# Substitutions in a minibinder against a bacterial cupin

The target is a bacterial cupin type-2 domain-containing protein.

Target sequence: MQQAFWLLGTHVQILADHKDTSGRYDLIEGTFLPNVATPLHRHTTYSEQLYVLEGEFMVHTESGVVVLKPCDSYYIPQGTAHAVVSGPAGARGLVVASPSGFARLIQEAGTPAESSSVPPTTPPNMEAFGRASQEIGDELVGPPPAVG

Starting minibinder: GEKEREEREEIIMKQIISQINVEFALVEIYNILKIPGGSLELARSNVETMIDGADLSDERKKEAYELLEERVAESEKKIAAIEAAQ

The two are predicted to dock like this:
């Protein structure tokens, strides 16, 4: 059974986790609303490979901004500070997070989703997010980039 | 029709509320952890961009801006309390 969550305003669906992959990776489908951004953050224990399905993602790193269109792929090495921003039509993509860990953050800190377009209107559980982030070595580095 | 537009606008308003909740929760965390750059002004600006670009009537945009201003005022008080406690 696939599970879907809202994590800090982003819809994420767990397609495969440690039980499927023997801990080797998580496969996640992420959907961003139009013109939204993640915080600037890093993953100290895993890398990410992003593959774009719909819309556009902008990946911000210390090296600049890379625009990703459908069928583009982008590798974010472990420990790299980055933020992900969606374009004006939103965006949808796959993430391979390797090794497994990111799905655990989603399950512990996310809000179960009933819809990929209607997010919860209650505040996010930042205590759970903080605990889960610490457990997998995720770090907030700074605010999201300005959108628009 | 009119019913479909109203339903779409309700979804968009919920998306804006969600983004307000996320942006301001993060600003408070940045202030607790003393992470630089986590300003209330940036969070407000990001939400304003979302509202301005949204497919909403002028009346609904006004409602969204009013909600944003209430949340900015609430966040200012919380940040002041965080600073006073440090």
């Amino acid at each position: 059974m696939q599970q879907a969550f809202w994590l800090l305003g982003t819809h994420v669906q767990i397609l495969a986790d440690h039980k499927d992959t023997s801990g080797r990776y998580d496969l996640i489908e992420g959907t961003f609303l139009p013109n939204v951004a993640t915080p600037l953050h890093r993953h100290t224990t895993y890398s990410e490979q992003l593959y774009v399905l719909e819309g556009e993602f902008m990946v911000h790193t210390e090296s600049g901004v890379v625009v990703l269109k459908p069928c583009d792929s982008y590798y974010i090495p472990q420990g790299t500070a980055h933020a992900v921003v969606s374009g004006p039509a939103g965006a949808r993509g796959l993430v391979v997070a390797s090794p497994s860990g990111f799905a655990r953050l989603i399950q512990e800190a996310g809000t179960p989703a009933e819809s990929s377009s209607v997010p919860p209107t209650t505040p996010p559980n930042m205590e759970a997010f903080g605990r889960a982030s610490q457990e997998i070595g995720d770090e907030l580095v700074g605010p999201p980039p300005a959108v628009g | 029709g009119e019913k479909e537009r109203e339903e779409r606008e309700e979804i968009i308003m919920k998306q804006i509320i969600s983004q307000i909740n996320v942006e301001f929760a993060l600003v408070e965390i940045y202030n607790i952890l003393k992470i630089p750059g986590g300003s209330l002004e940036l969070a407000r600006s990001n939400v304003e961009t979302m509202i301005d670009g949204a497919d909403l009537s002028d009346e609904r945009k006004k409602e969204a801006y009013e909600l944003l201003e209430e949340r900015v005022a609430e966040s200012e008080k919380k940040i002041a309390a965080i600073e006073a406690a440090q």

All structures and binding effects here are computed predictions, not measurements.

## Step 1: Tyr30→Phe

How does Tyr30→Phe affect the binder's recognition of the target?

Prediction: Recognition looks essentially the same. In the binder's first helix, Tyr30 hydrogen-bonds to the backbone of target Gly142 and rests against Gly142, Pro143 and Pro144. Phenylalanine loses the bond and trades Pro144 for Leu140, suggesting that the hydroxyl is dispensable. The starting sequence remains the working design.

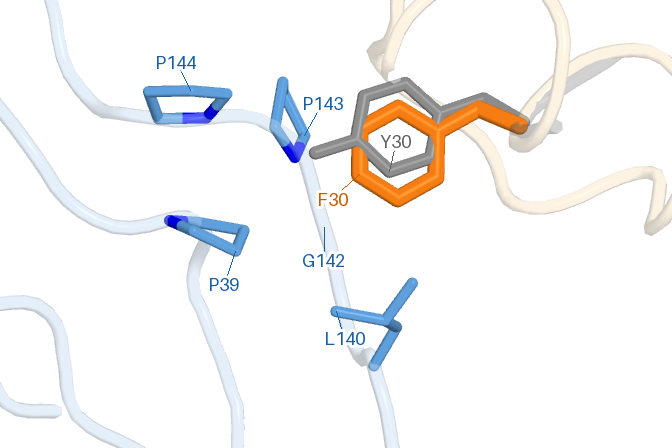
Tyr30→Phe, with the old side chain gray, the new one orange, and target Pro39, Leu140, Gly142, Pro143 and Pro144 blue. In every panel, a dashed line is a polar contact in that particular model; the text follows the consensus of the predictions, so the two can differ.

## Step 2: Ile29→Phe

Would ordering Ile29→Phe give you a better binder?

Prediction: No, a far worse one. Ile29, in the first helix, only grazes target Met126 and Leu140, and the variant cannot be placed reliably on the target. The rigid ring may be too bulky for this spot. Ile29 stays.

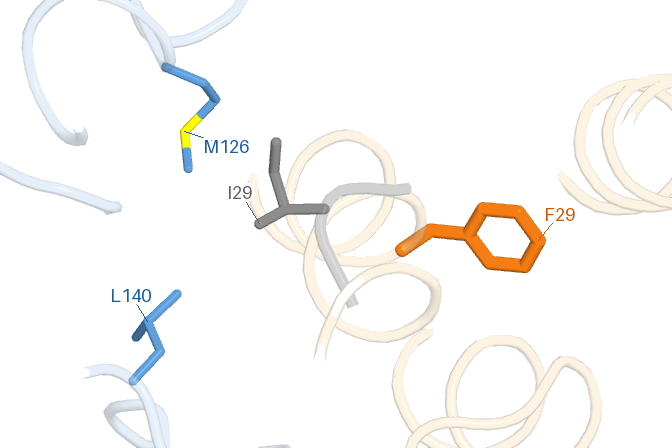
Ile29→Phe, overlaid on the working design's pose, near target Met126 and Leu140.

## Step 3: Tyr30→Asn

Does Tyr30→Asn damage binding to the target?

Prediction: It does; binding suffers greatly. No dependable model of the complex emerges. Since phenylalanine is tolerated here, the likely loss is the aromatic ring, whose broad face covers target Gly142 and Pro143 as a short amide cannot. The substitution is dropped.

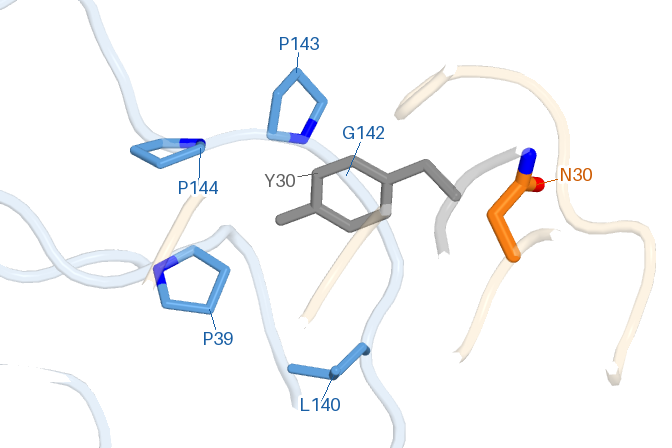
Tyr30→Asn beside target Pro39, Leu140, Gly142, Pro143 and Pro144.

## Step 4: Ile17→Glu

Is the binder worse after Ile17→Glu than the working design is?

Prediction: No, it binds about the same. Either side chain reaches from the first helix to target Thr121, so this contact seems not to require a hydrophobic residue. The working design keeps Ile17.

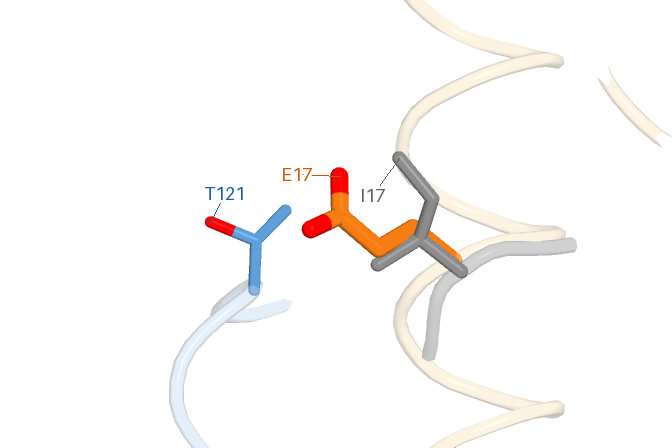
Ile17→Glu beside target Thr121.

## Step 5: Met50→Ile

Does Met50→Ile impair binding?

Prediction: Yes, severely. Met50, in the binder's second helix, has no consistent contact with the target, yet the variant has no trustworthy bound arrangement. The contacts do not explain this result, and the substitution is set aside.

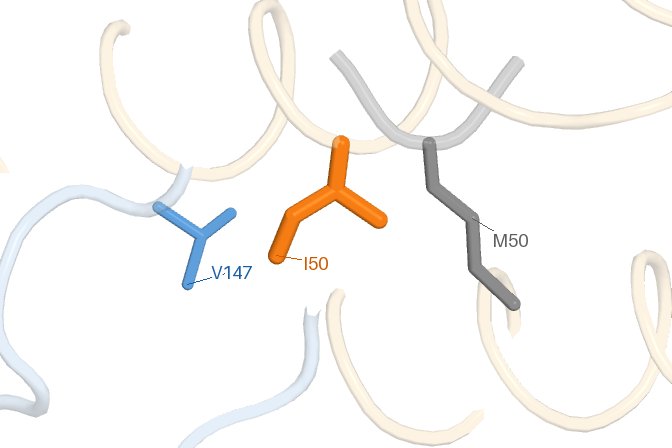
Met50→Ile, overlaid on the working design's pose, near target Val147.

## Step 6: Gly37→Arg

Does Gly37→Arg reduce binding to the target?

Prediction: Yes, it reduces it. Gly37 sits in a binder loop and brushes target Pro143; with arginine, the binder's placement becomes uncertain. The loop may need glycine's backbone freedom, or lack room for a long, charged side chain. Gly37 stays.

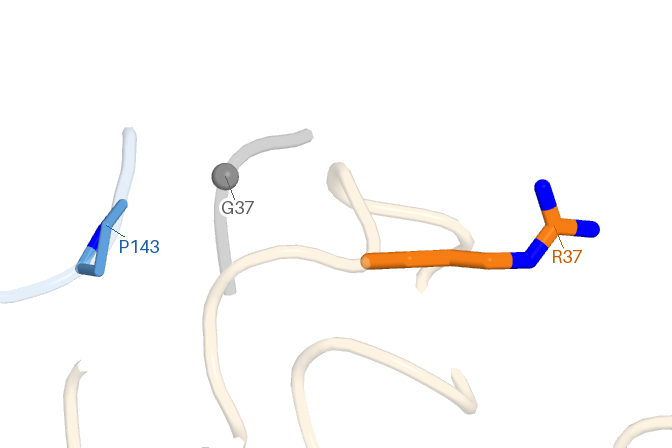
Gly37→Arg, overlaid on the working design's pose, near target Pro143.

## Step 7: Glu23→Asn and Ile29→Phe

What do Glu23→Asn and Ile29→Phe together do to recognition?

Prediction: Recognition suffers badly. In the first helix, Glu23 lightly touches target Pro144, while Ile29 skims target Met126 and Leu140. The variant yields no reliable complex and is discarded. Ile29→Phe alone is already very costly, so the effect of Glu23→Asn remains unknown.

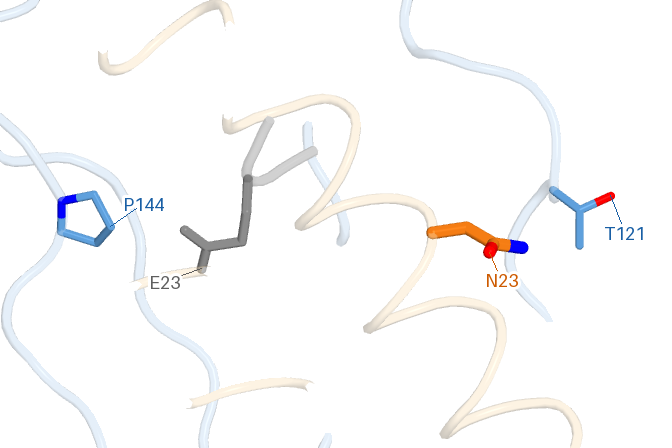
Glu23→Asn, overlaid on the working design's pose, near target Thr121 and Pro144.

## Step 8: Ser18→Asp

Would Ser18→Asp give you a better binder than you have now?

Prediction: No, a much worse binder. Ser18, in the first helix, nestles against target Pro119, and the aspartate variant finds no convincing fit. A larger, charged group is probably hard to bury so near the target's loop. Ser18 stays.

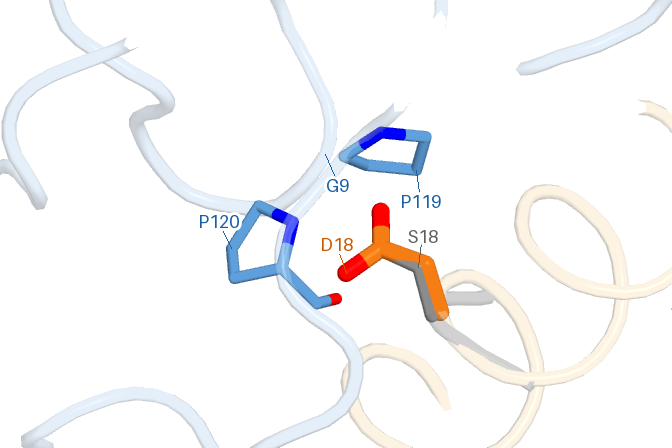
Ser18→Asp, overlaid on the working design's pose, near target Gly9, Pro119 and Pro120.

## Step 9: Ile29→Asn

Does Ile29→Asn damage binding?

Prediction: It doesn't; binding improves greatly. Where isoleucine hardly reaches target Met126 and Leu140, Asn29 settles against Met126. Further along the same helix, binder Ser18 gains a hydrogen bond to the backbone of target Pro120.

A compact polar side chain may suit this spot better than branched isoleucine or bulky phenylalanine, letting the helix sit more snugly. This variant becomes the working design.

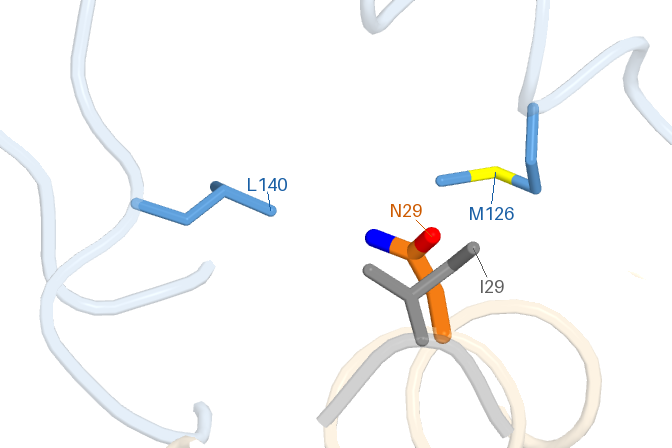
Ile29→Asn beside target Met126 and Leu140.

## Step 10: Val22→Ile

Does Val22→Ile leave the binder worse than the working design?

Prediction: No, it binds about the same. Both side chains extend from the first helix onto target Leu8, a hydrophobic pairing that apparently accepts an extra carbon without benefiting. Val22 is retained.

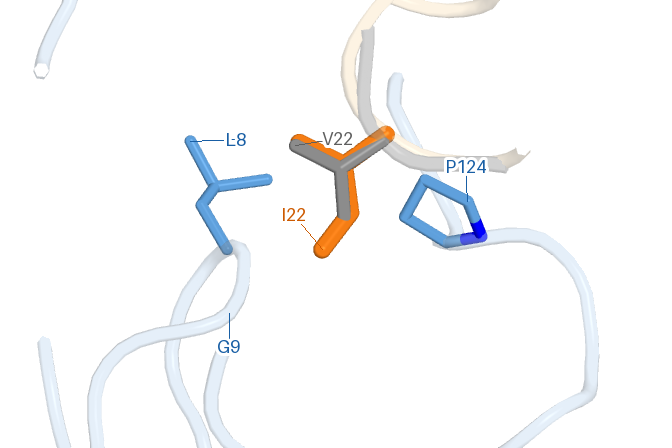
Val22→Ile beside target Leu8, Gly9 and Pro124.

## Step 11: Asn29→Phe and Ala54→Ser

Do Asn29→Phe and Ala54→Ser impair binding?

Prediction: Yes, binding is heavily impaired. Binder Asn29 lies against target Met126, whereas Ala54, in a binder loop, makes no lasting contact. The variant cannot be positioned with confidence and is rejected. Step 2 makes phenylalanine the likelier cause, though the serine is not tested alone.

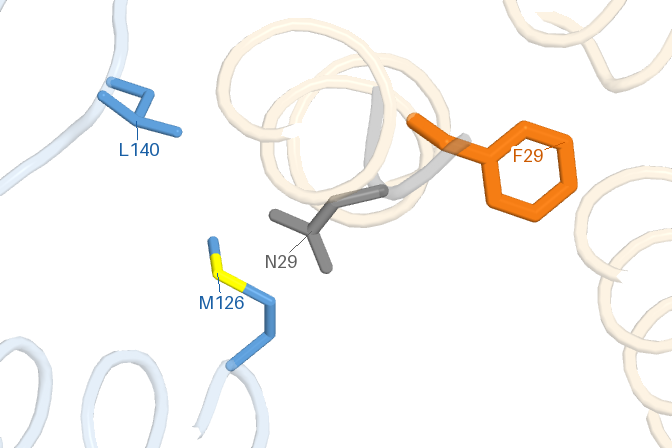
Asn29→Phe beside target Met126 and Leu140.

## Step 12: Tyr30→Phe and Met50→Ile

Do Tyr30→Phe and Met50→Ile reduce binding?

Prediction: No, they increase it. Phe30 gives up the hydrogen bond to target Gly142, stays against Gly142 and Pro143, and adds Leu140. Met50, which now touches target Leu33, gives way to an isoleucine that meets target Asn35. Binder Leu26 also gains target Pro144.

In the starting design, Tyr30→Phe alone is neutral and Met50→Ile very harmful, so neither can take sole credit. The benefit may depend on their pairing, on binder Asn29, or on both. The two substitutions join the working design.

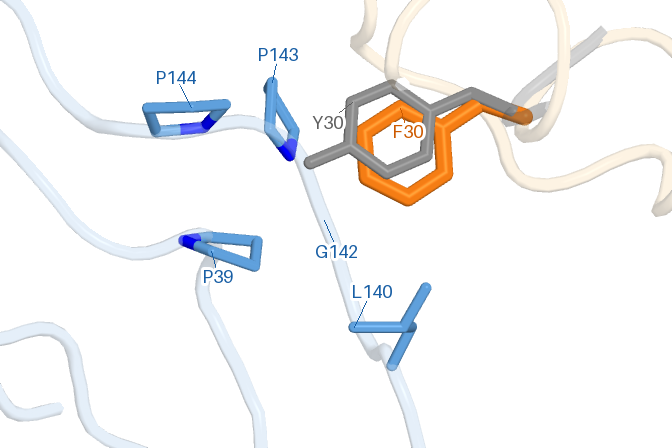
Tyr30→Phe beside target Pro39, Leu140, Gly142, Pro143 and Pro144.

## Step 13: Gly53→Ala

What effect does Gly53→Ala have on recognition?

Prediction: Recognition is essentially unchanged. Gly53, in the second helix, has no regular partner on the target. Alanine's methyl group just reaches target Asn35, probably too lightly to matter. Gly53 stays.

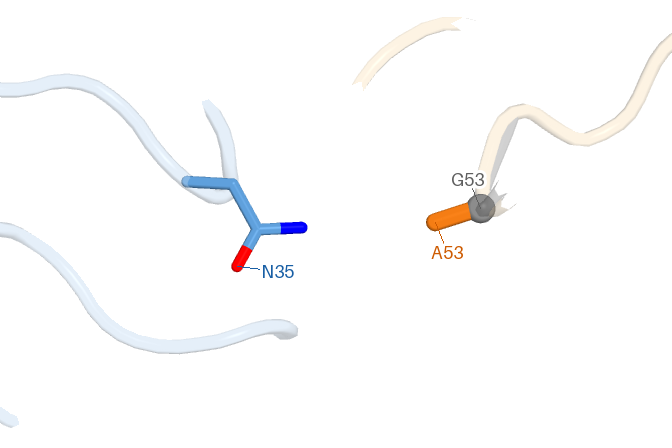
Gly53→Ala beside target Asn35.

## Step 14: Val22→Ile and Leu40→Ala

Would ordering Val22→Ile with Leu40→Ala give you a better binder?

Prediction: No, an equivalent one. Ile22 keeps valine's contact with target Leu8 and adds Pro124. Position 40, in the second helix, does not consistently engage the target as leucine or alanine. Extra contact need not raise predicted affinity, and neither substitution is kept.

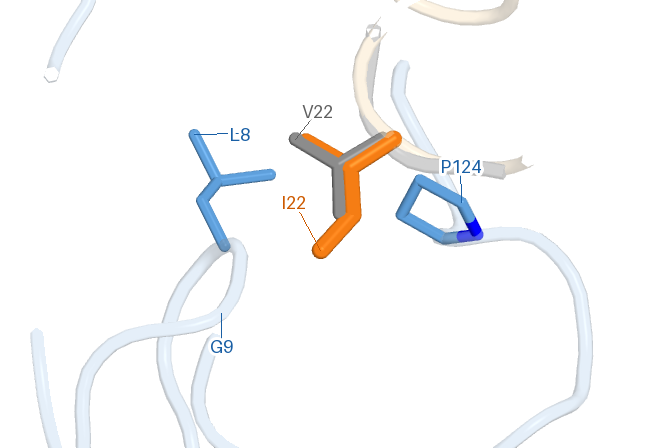
Val22→Ile beside target Leu8, Gly9 and Pro124.

## Step 15: Thr49→Val

Does Thr49→Val damage binding to the target?

Prediction: It doesn't; binding is stable. Thr49, in the second helix, leans on target Val147. Similarly shaped valine preserves that contact and adds target Asn35, while binder Leu26 loses target Pro144. The hydroxyl appears unnecessary, but Thr49 stays.

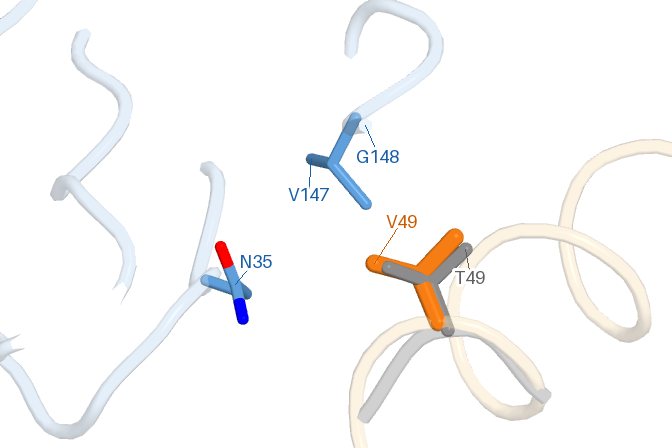
Thr49→Val beside target Asn35, Val147 and Gly148.

## Step 16: Asn21→Gln

Is the binder any worse after Asn21→Gln?

Prediction: No, it binds about as well. From the first helix, either amide hydrogen-bonds to the backbone of target Thr121 and touches Pro123, which may explain the tolerance. The longer glutamine also reaches target Thr122, without evident benefit. Asn21 is retained.

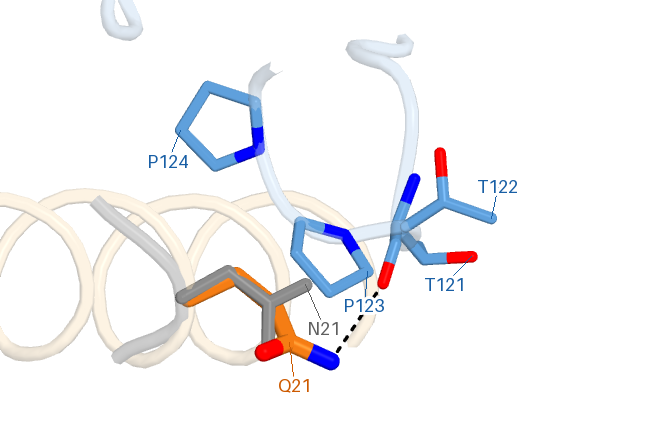
Asn21→Gln beside target Thr121, Thr122, Pro123 and Pro124.

## Step 17: Thr49→Trp

Does Thr49→Trp impair binding?

Prediction: No; binding is left intact. Tryptophan keeps threonine's contact with target Val147 and spreads onto Asn35 and Gly148. With threonine, valine and tryptophan faring alike, this position probably lies at an open edge. The working design is unchanged.

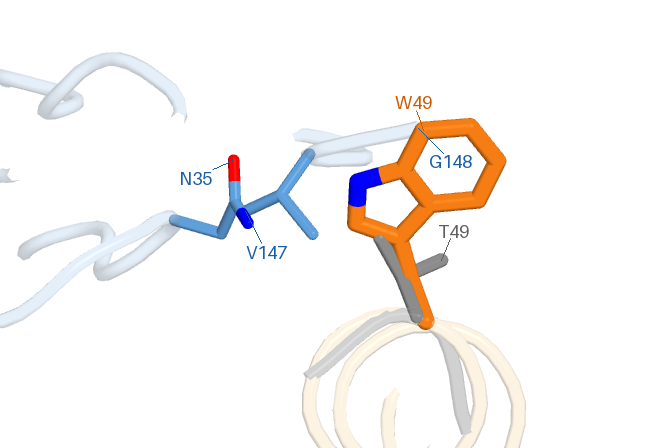
Thr49→Trp beside target Asn35, Val147 and Gly148.

## Step 18: Gln19→Tyr and Leu26→Met

Do Gln19→Tyr and Leu26→Met reduce binding?

Prediction: Yes, sharply. In the first helix, Gln19 only skims target Val36, while Leu26 fits against target Pro39 and Pro144. The variant gives no credible bound structure. Tyrosine might crowd the interface, or flexible methionine might fit the prolines less well, but their effects cannot be separated. Both are dropped.

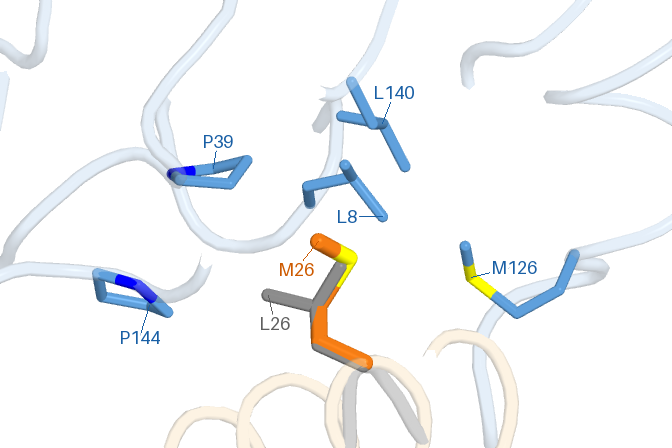
Leu26→Met, overlaid on the working design's pose, near target Leu8, Pro39, Met126, Leu140 and Pro144.

## Step 19: Asn46→Gln

How does Asn46→Gln change recognition of the target?

Prediction: Recognition suffers. Asn46, in the second helix, hydrogen-bonds to the backbone of target Pro145 and Val147 and lies against Ala146 and Val147. Glutamine loses the Val147 bond and the Ala146 contact. Binder Leu26, Leu42 and Ile50 also lose target Pro144, Ala146 and Asn35, respectively. The extra length probably displaces the target's tail, and Asn46 stays.

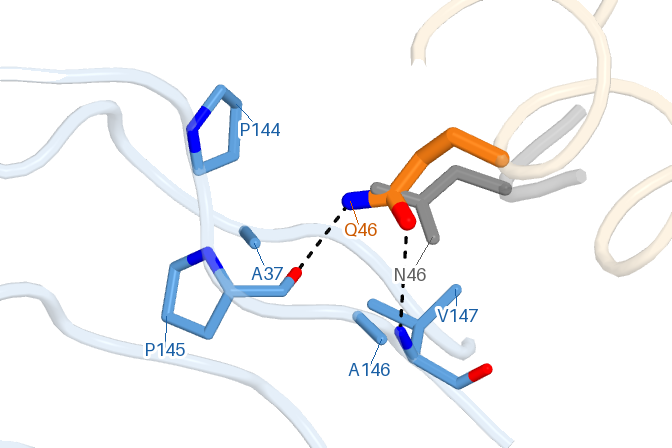
Asn46→Gln beside target Ala37, Pro144, Pro145, Ala146 and Val147.

## The design with Ile29→Asn, Tyr30→Phe and Met50→Ile

The best design carries the substitutions from steps 9 and 12. It is predicted to bind far better than the starting design, and its interface is modelled with confidence.

Final sequence: GEKEREEREEIIMKQIISQINVEFALVENFNILKIPGGSLELARSNVETIIDGADLSDERKKEAYELLEERVAESEKKIAAIEAAQ

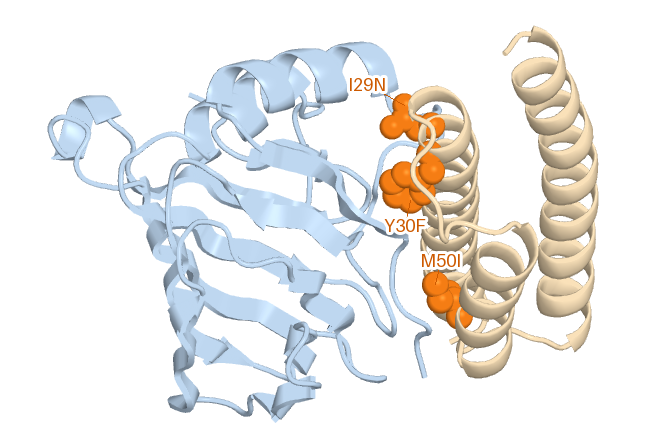
The final complex, with the target pale blue, the binder pale orange, and binder Asn29, Phe30 and Ile50 as orange spheres.

## What this target wants from a binder

The predictions favor a binder that lies along the target's proline-rich stretches and hydrogen-bonds to their backbone. Binder Gln15, Ser18 and Asn21 bond to target Ser117, Pro120 and Thr121, respectively, while binder Asn46 holds the tail at Pro145 and Val147. Either amide serves at position 21, but position 46 prefers the shorter one.

For packing, they favor a branched hydrophobic residue at position 22 against target Leu8, compact asparagine at 29 against target Met126, and an aromatic ring at 30 over target Gly142 and Pro143. Binder Leu26 and Leu42 cover nearby target prolines. Positions 17 and 49 tolerate quite different side chains, whereas isoleucine at 50 is favored only in the design that also has Asn29 and Phe30.

On the binder, the predictions argue against aspartate at 18, phenylalanine at 29, asparagine at 30, arginine at 37, glutamine at 46, and tyrosine at 19 combined with methionine at 26.